# Reshaping a nanobody against a DUF6881 protein

The target is a DUF6881 domain-containing protein from Gammaproteobacteria.

Target sequence: MQYLKIKWLHEFEDEPVLIYSELTDDRSEIRKVEVFPNGDYGYAYDGGIKGTTQLSETPLPTEQEIASDPQFEPRVIAKEEFNGVWEKAVSS

Starting nanobody: QVQLVETGGGLVQPGGSLRLSCTASGFTVSSSYMYWVRQAPGKGLEWLSEIKSGGGSTSYADSVKGRFTISRDNAKNTLYLQMNSLQPDDTAVYFCAKEPVLGLALRRYHPYWGQGTQVTVSS

The predicted pose of the binder on its target:
């Protein structure tokens, strides 16, 4: 399992500014949390979604590929950090 | 900052040719999905052509296939649209666009594009 925190730099009001992903070893996304500009959360997993958040249907690009687009700033994070934001999202 | 500037538009007679340029800054054209769209007077946006990152695989809308060619010059960080056999129906503002690298993974599509360049095909 690998955990990512991706900052999305943009001026949209209705798109996430932070994306948290839980990835399998083959980079399939199994949980996602999105944080929107107003502080709202979206989330997704194999059992459902909240809001407009959806799991990727394909493996995620590598961190190097993601970072090649200056709109995105990816960072590998610990499982604990992901689980912390997941608990916040599902309890909101 | 991501910026795209389209140039090379103008007035041309039917059957004529134009080459549009799209100069990019703040990102690398060769590592991005890039495409051209146009907006004819009083109409919505029409996708025309795309060029994929890396090897540069290309695709075209049926309306322009065989007449338009998308290409890029990596040294100049510039995307091109060569337009041949232009007809009055090709009159539009032409925009180049960049897809966010995570667009498919996020299932969210907010391309960047410039101010556009006017192409007018008239006798």
């Amino acid at each position: 399992m690998q955990y990512l925190k991706i900052k999305w730099l943009h001026e949209f009001e209705d798109e996430p500014v932070l994306i948290y992903s839980e990835l399998t070893d083959d980079r399939s996304e199994i949980r996602k949390v999105e944080v929107f500009p107003n502080g709202d959360y979206g989330y997704a997993y194999d059992g459902g979604i909240k809001g407009t958040t959806q799991l990727s249907e394909t493996p995620l690009p590598t961190e190097q590929e993601i970072a090649s687009d200056p709109q995105f700033e990816p960072r590998v994070i610990a499982k604990e950090e992901f689980n912390g934001v997941w608990e916040k999202a599902v309890s909101s | 900052q991501v910026q795209l500037v389209e140039t090379g538009g103008g007035l041309v007679q039917p059957g004529g040719s134009l080459r549009l340029s799209c100069t990019a800054s703040g990102f690398t054209v060769s590592s991005s999905y890039m495409y051209w769209v146009r907006q004819a007077p009083g109409k919505g946006l029409e996708w025309l052509s795309e060029i994929k990152s890396g090897g540069g695989s290309t695709s075209y809308a049926d309306s322009v296939k065989g007449r338009f060619t998308i290409s890029r010059d990596n040294a100049k960080n510039t995307l091109y649209l060569q337009m041949n056999s232009l007809q009055p129906d090709d009159t539009a503002v032409y925009f180049c666009a960049k897809e966010p690298v995570l667009g498919l993974a996020l299932r969210r599509y907010h391309p960047y594009w410039g101010q556009g360049t006017q192409v007018t095909v008239s006798s």

The structures here are predicted, and every change in binding is computed from them rather than measured. Numbering runs sequentially along each chain, without an antibody scheme.

The nanobody meets the target through its CDR3 loop. Binder residues P100, V101, L102 and L106 gather around the target's F72, in a hydrophobic patch that includes I6, W8, I19 and I66. Nearby, the binder forms salt bridges: K98 with target D69, R107 with target E57, and R108 with target E15 and E34.

Each step mutates the parent sequence, meaning the best design so far, and is compared with it.

## Step 1: T58→K, A105→L, H110→R

Together, these mutations decrease predicted affinity. In the parent, binder T58 has no steady contact, A105 rests on target L60, and H110 hydrogen-bonds to target E15. The variant cannot be placed reliably, so the cause stays open.

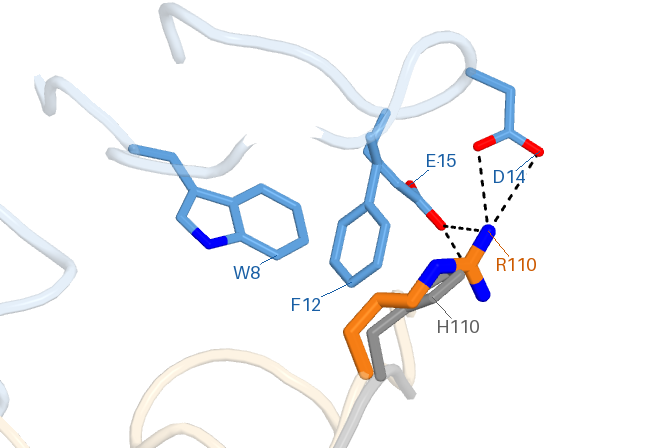
H110→R, with the old side chain in gray, the new one in orange, and target W8, F12, D14 and E15 in blue. These views use one predicted model apiece and draw its polar contacts as dashes; the discussion ignores those that don't recur across predictions.

## Step 2: L102→F, A105→S, R107→Y, Y112→T

This variant is much less likely to bind, by the model, and its pose is uncertain. Phenylalanine may crowd L102's place among target I6, P61, I66 and F72, while tyrosine cannot keep R107's salt bridge. Neither effect is isolated.

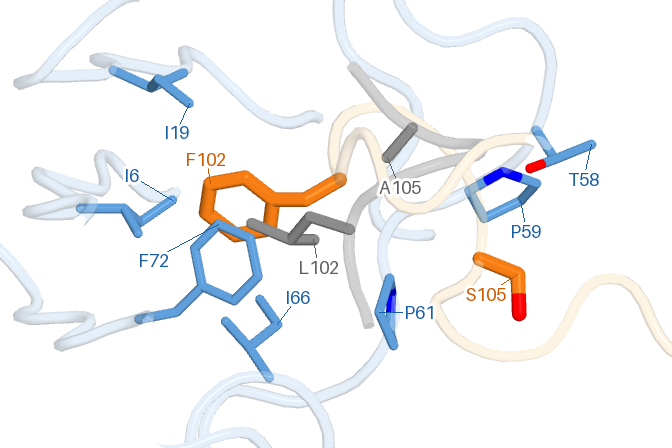
L102→F and A105→S near target I6, P61, I66 and F72.

## Step 3: S31→Q

Predicted affinity is essentially unchanged, and the parent stays. At this CDR1 position, serine and glutamine both only graze target S68.

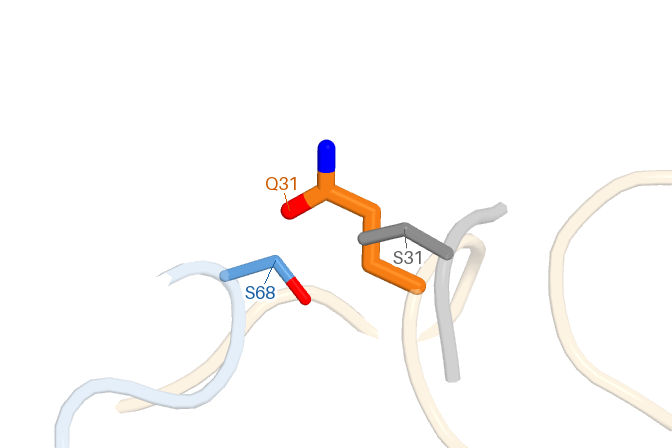
S31→Q beside target S68.

## Step 4: L106→Q

With glutamine at 106, the modelled interaction gets weaker. Leucine lies against target W8, I19 and F72. No dependable pose emerges, but a polar amide probably suits those greasy neighbors poorly.

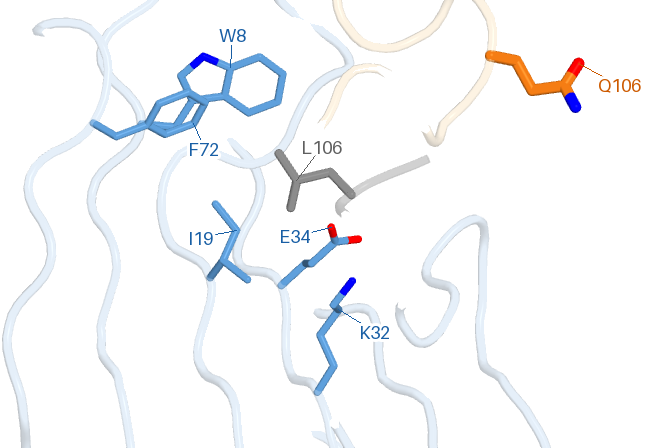
L106→Q, overlaid on the parent's pose, near target W8, I19 and F72.

## Step 5: K98→R, V101→T, L106→W

The combination is computed to be strongly unfavorable, with no clear placement. Arginine keeps the charge that pairs with target D69. Threonine adds polarity and tryptophan adds bulk around target F72, and either could disturb the packing.

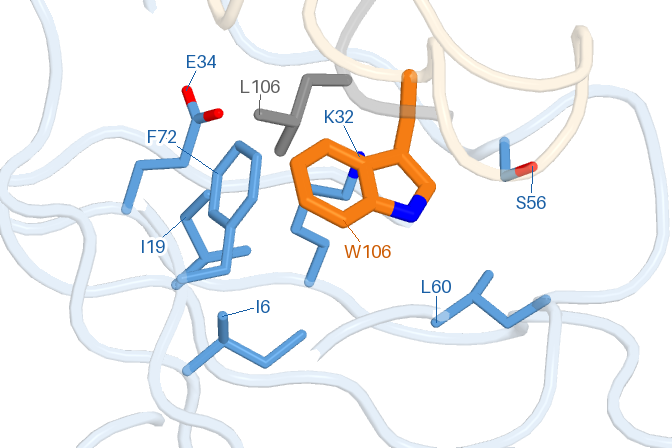
L106→W among target I6, I19, L60 and F72.

## Step 6: F27→M, R107→Y, R108→N

Predicted affinity decreases sharply. Binder F27 only brushes target P70, whereas the arginines pair with target E57, E15 and E34. Losing their charge is a plausible cause, though there is no trustworthy pose to confirm it.

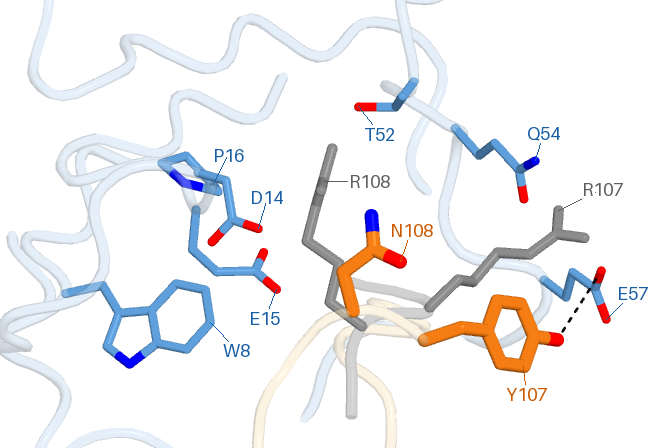
R108→N and R107→Y near target E15, T52, Q54 and E57.

## Step 7: L106→F

Phenylalanine at 106 makes the modelled interaction much weaker and leaves the pose unresolved. Hydrophobicity alone appears insufficient: the space between target W8, I19 and F72 may fit leucine better than a broad, rigid ring.

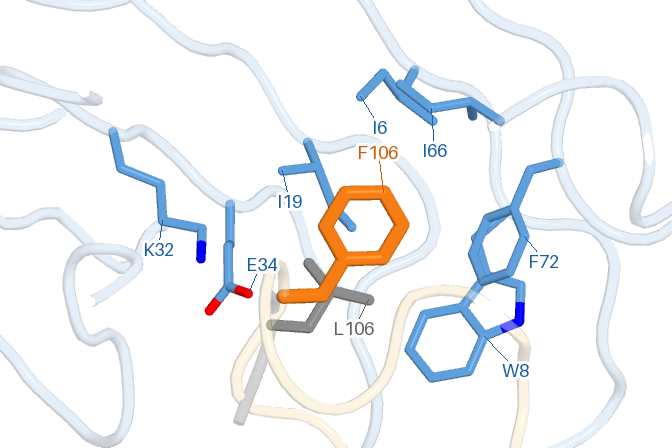
L106→F amid target W8, I19 and F72.

## Step 8: G26→D, L102→V, L106→I, R107→K

By the model, this set is far less likely to bind. The CDR3 swaps look conservative, yet they reshape both leucines touching target F72. Branching closer to the backbone may spoil that fit, although the variant's geometry is uncertain and the other mutations could contribute.

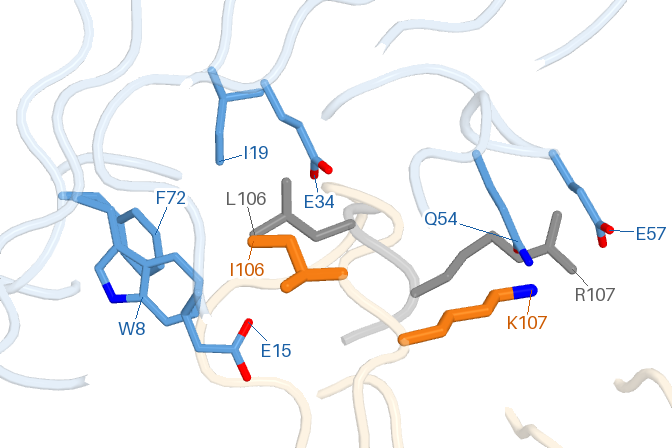
L106→I and R107→K with target W8, I19, E57 and F72.

## Step 9: V101→W

Tryptophan at 101 is computed to be highly unfavorable. Valine nestles against target I66 and F72 while its backbone hydrogen-bonds to target D69. The variant finds no convincing pose, perhaps because the large ring has no room.

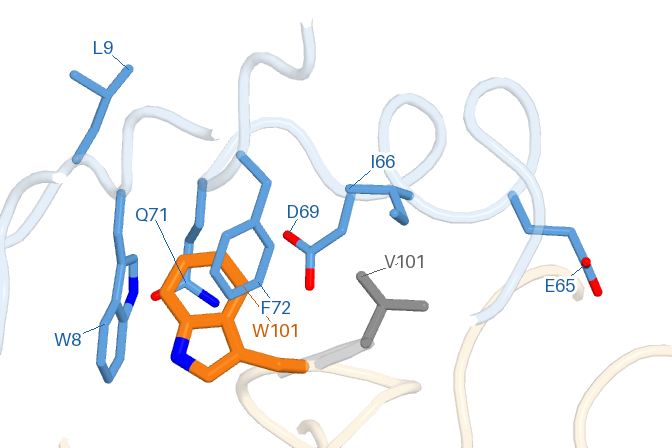
V101→W, overlaid on the parent's pose, near target I66, D69 and F72.

## Step 10: S31→T, E99→D, L106→P, H110→R

Predicted affinity falls steeply, and no reliable complex emerges. Binder S31 and E99 hardly reach the target. Proline at 106 is a likelier culprit, removing leucine's reach toward target W8 and constraining the loop, but H110→R also alters a contact.

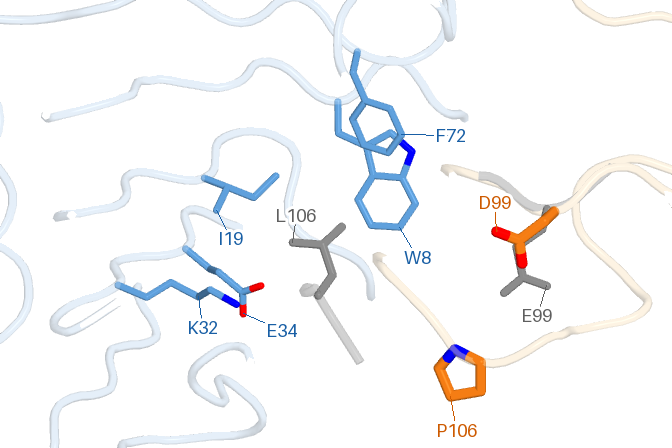
L106→P and E99→D, overlaid on the parent's pose, with target W8, I19 and F72.

## Step 11: V101→H, L106→I, Y112→N

The modelled interaction weakens greatly. V101 and L106 both touch target F72, and Y112 hydrogen-bonds to target Q71. Poorer packing is plausible, but the new pose is uncertain and the effects cannot be separated.

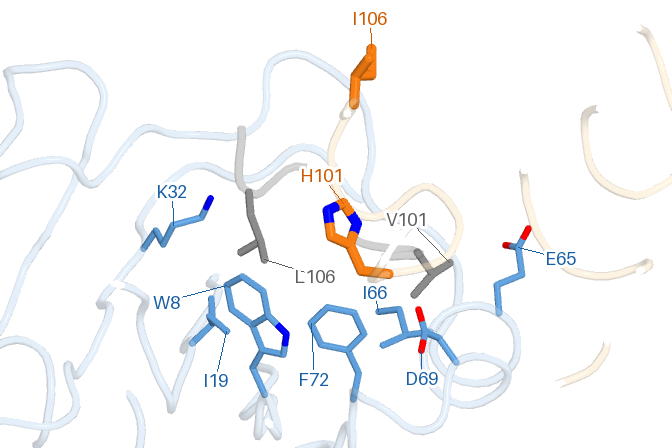
L106→I and V101→H, overlaid on the parent's pose, near target W8, I66 and F72.

## Step 12: L104→F

Phenylalanine at 104 increases predicted affinity and joins the parent sequence. Neither side chain touches the target steadily, so direct contacts do not explain the gain.

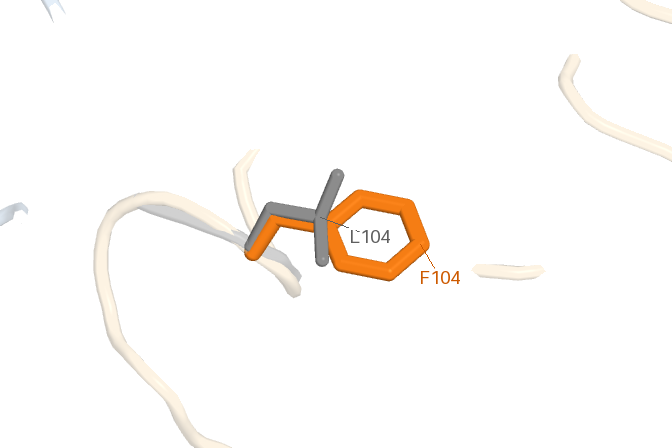
L104→F, with no target residue close enough to draw.

## Step 13: E99→K, V101→N, L102→M, R107→S

These mutations are computed to be very unfavorable, leaving no settled pose. Asparagine brings polarity to valine's site by target I66, and serine cannot keep the salt bridge to target E57. Either may contribute.

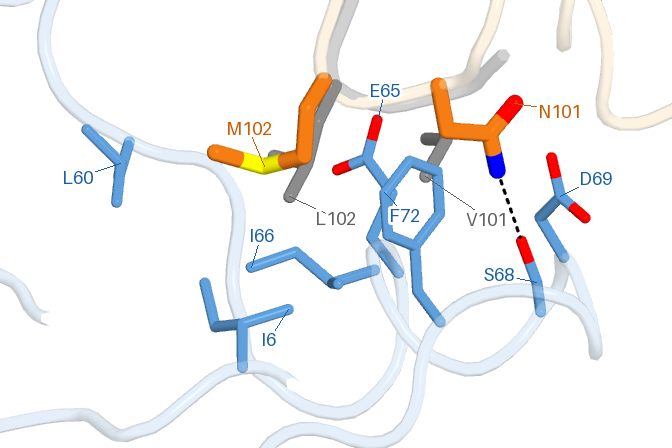
V101→N and L102→M near target I6, I66, D69 and F72.

## Step 14: A105→Q

With glutamine at 105, the nanobody is less likely to bind, by the model. It keeps alanine's backbone hydrogen bond to target K32 and contact with L60, and adds packing on target S56 and P61 and a hydrogen bond to target T58. Contacts also shift at binder P100 and R108. The added contacts do not explain the loss; perhaps stripping water from the amide costs more than they return.

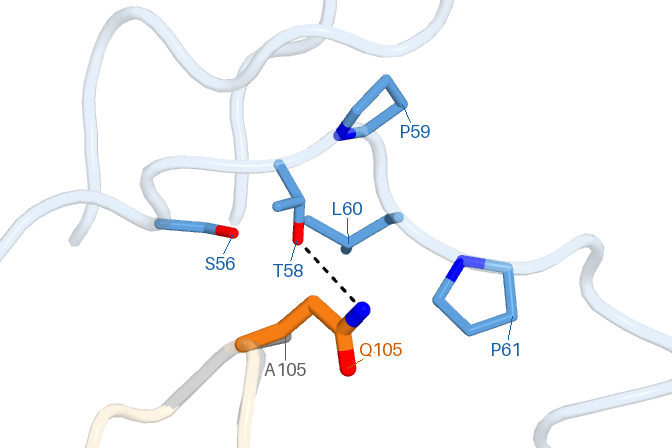
A105→Q beside target S56, T58, L60 and P61.

## Step 15: G54→D, A105→L, H110→S

The modelled interaction gets stronger, and all three mutations carry forward. The pose shifts. L105 still touches target L60 but loses the backbone bond to K32. S110 trades histidine's contacts with target F12 and E15 for a backbone hydrogen bond to target Q71. Binder D54 has no steady partner.

Elsewhere, F104 now reaches target P61, and R107 gives up its hydrogen bond to target Q54 while gaining salt bridges to E15 and E34. K98 loses its bridge to target D69, and L106 leaves target I19. The gain may come from this rearrangement as a whole. A105→L also appears in the unfavorable step 1, so its company seems to matter.

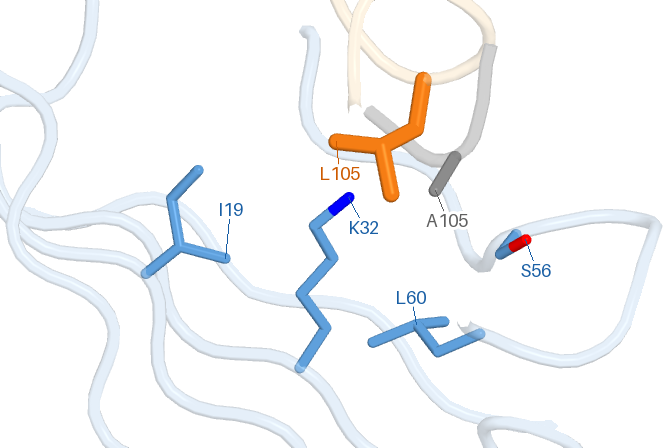
A105→L near target I19, K32, S56 and L60.

## Step 16: Y33→D, T58→K, E99→D, G103→A

Predicted affinity increases, making this the new parent sequence. None of these binder positions holds a steady target contact before or after. An effect on loop shape is possible, but the contacts offer no explanation.

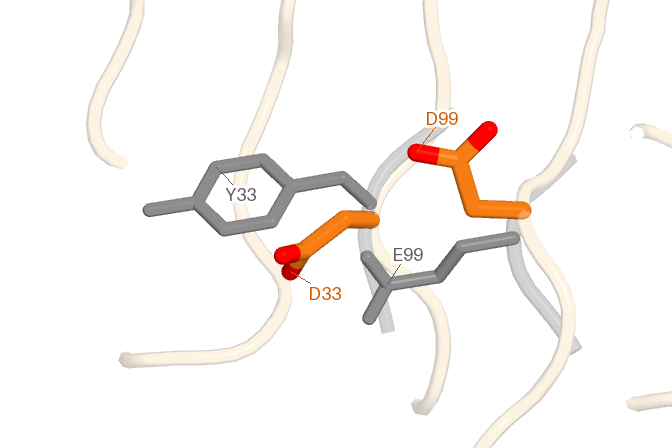
Y33→D and E99→D, with the old binder overlaid on the new pose and no target residue close enough to draw.

## Step 17: V101→L, L102→M, R108→H, Y109→P

The model finds this variant much less likely to bind and cannot place it securely. In the parent, R108 now pairs with target D14 and E15, a role that mostly neutral histidine would fill poorly. Altered packing around target F72 could also matter.

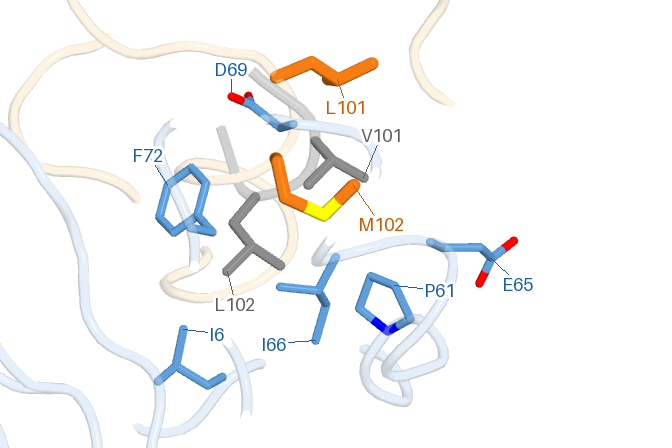
L102→M and V101→L near target I6, P61, I66 and F72.

## Step 18: V101→N, F104→H, L105→M, Y112→N

The modelled interaction becomes far weaker, with an uncertain pose. These positions cover target I66, P61, L60 and P70, respectively. Making several of them more polar probably erodes that packing.

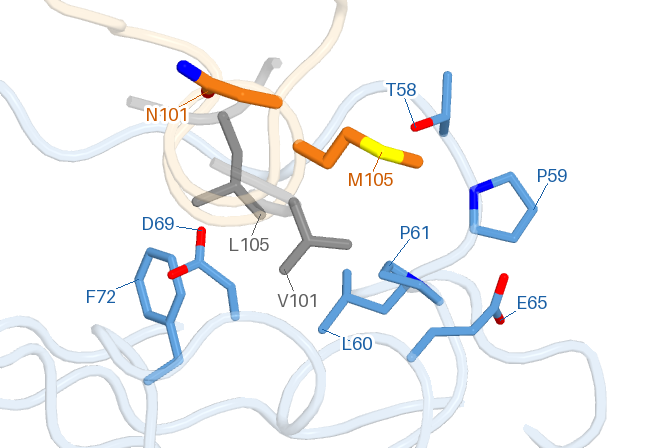
L105→M and V101→N with target L60, P61, D69 and F72.

## Step 19: P100→H

Histidine at 100 causes a large decrease in predicted affinity. Proline sits against target Q71 and F72 and restricts the backbone. The variant has no reliable pose, but it may lose both that compact fit and the loop's shape.

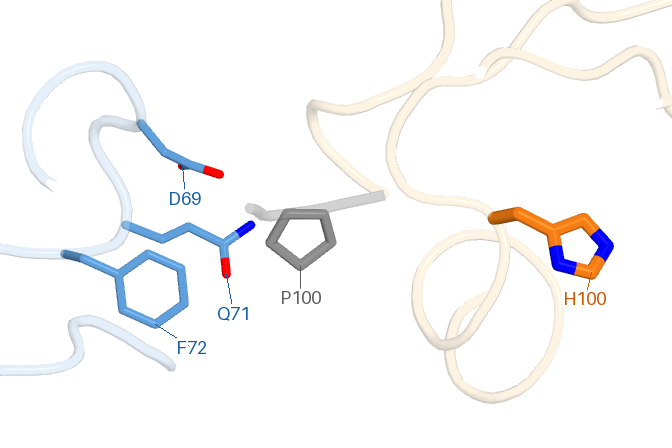
P100→H, overlaid on the parent's pose, beside target D69, Q71 and F72.

## The final design

The best design comes from step 16 and carries Y33→D, G54→D, T58→K, E99→D, G103→A, L104→F, A105→L and H110→S. Its predicted affinity is far higher than the starting design's, with moderate confidence in the modelled interface.

Final sequence: QVQLVETGGGLVQPGGSLRLSCTASGFTVSSSDMYWVRQAPGKGLEWLSEIKSDGGSKSYADSVKGRFTISRDNAKNTLYLQMNSLQPDDTAVYFCAKDPVLAFLLRRYSPYWGQGTQVTVSS

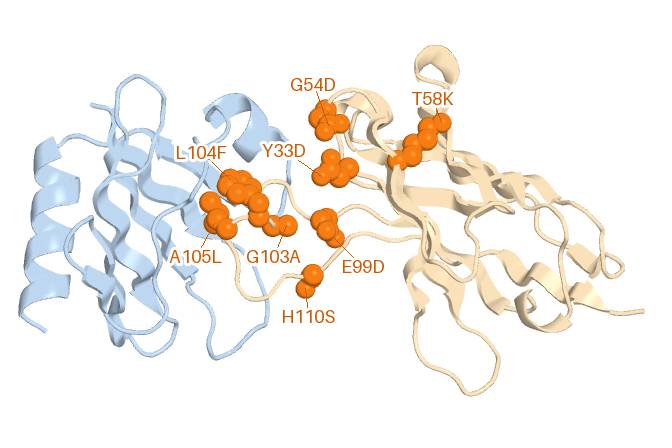
The final complex, with the target in pale blue, the binder in pale orange and the mutated side chains as orange spheres.

## What this target wants

The predictions favor a closely fitted nonpolar CDR3 core around target F72: proline at 100, valine at 101, and leucines at 102 and 106. Single mutations support this at 100, 101 and 106, while 102 changes only in combinations. Beside the core, hydrophobic F104 and L105 cover target P61 and L60.

Around the edge, the favored design offers positive R107 and R108 to the target's acidic D14, E15 and E34. The backbone of S110 bonds to target Q71, and aromatic Y112 lies along target D69, P70 and Q71.

The predictions argue against bulky rings at 100, 101 or 106, a polar residue at 106 and, less directly, removing the arginines. All the computed gains leave those core residues and arginines intact and change the positions around them.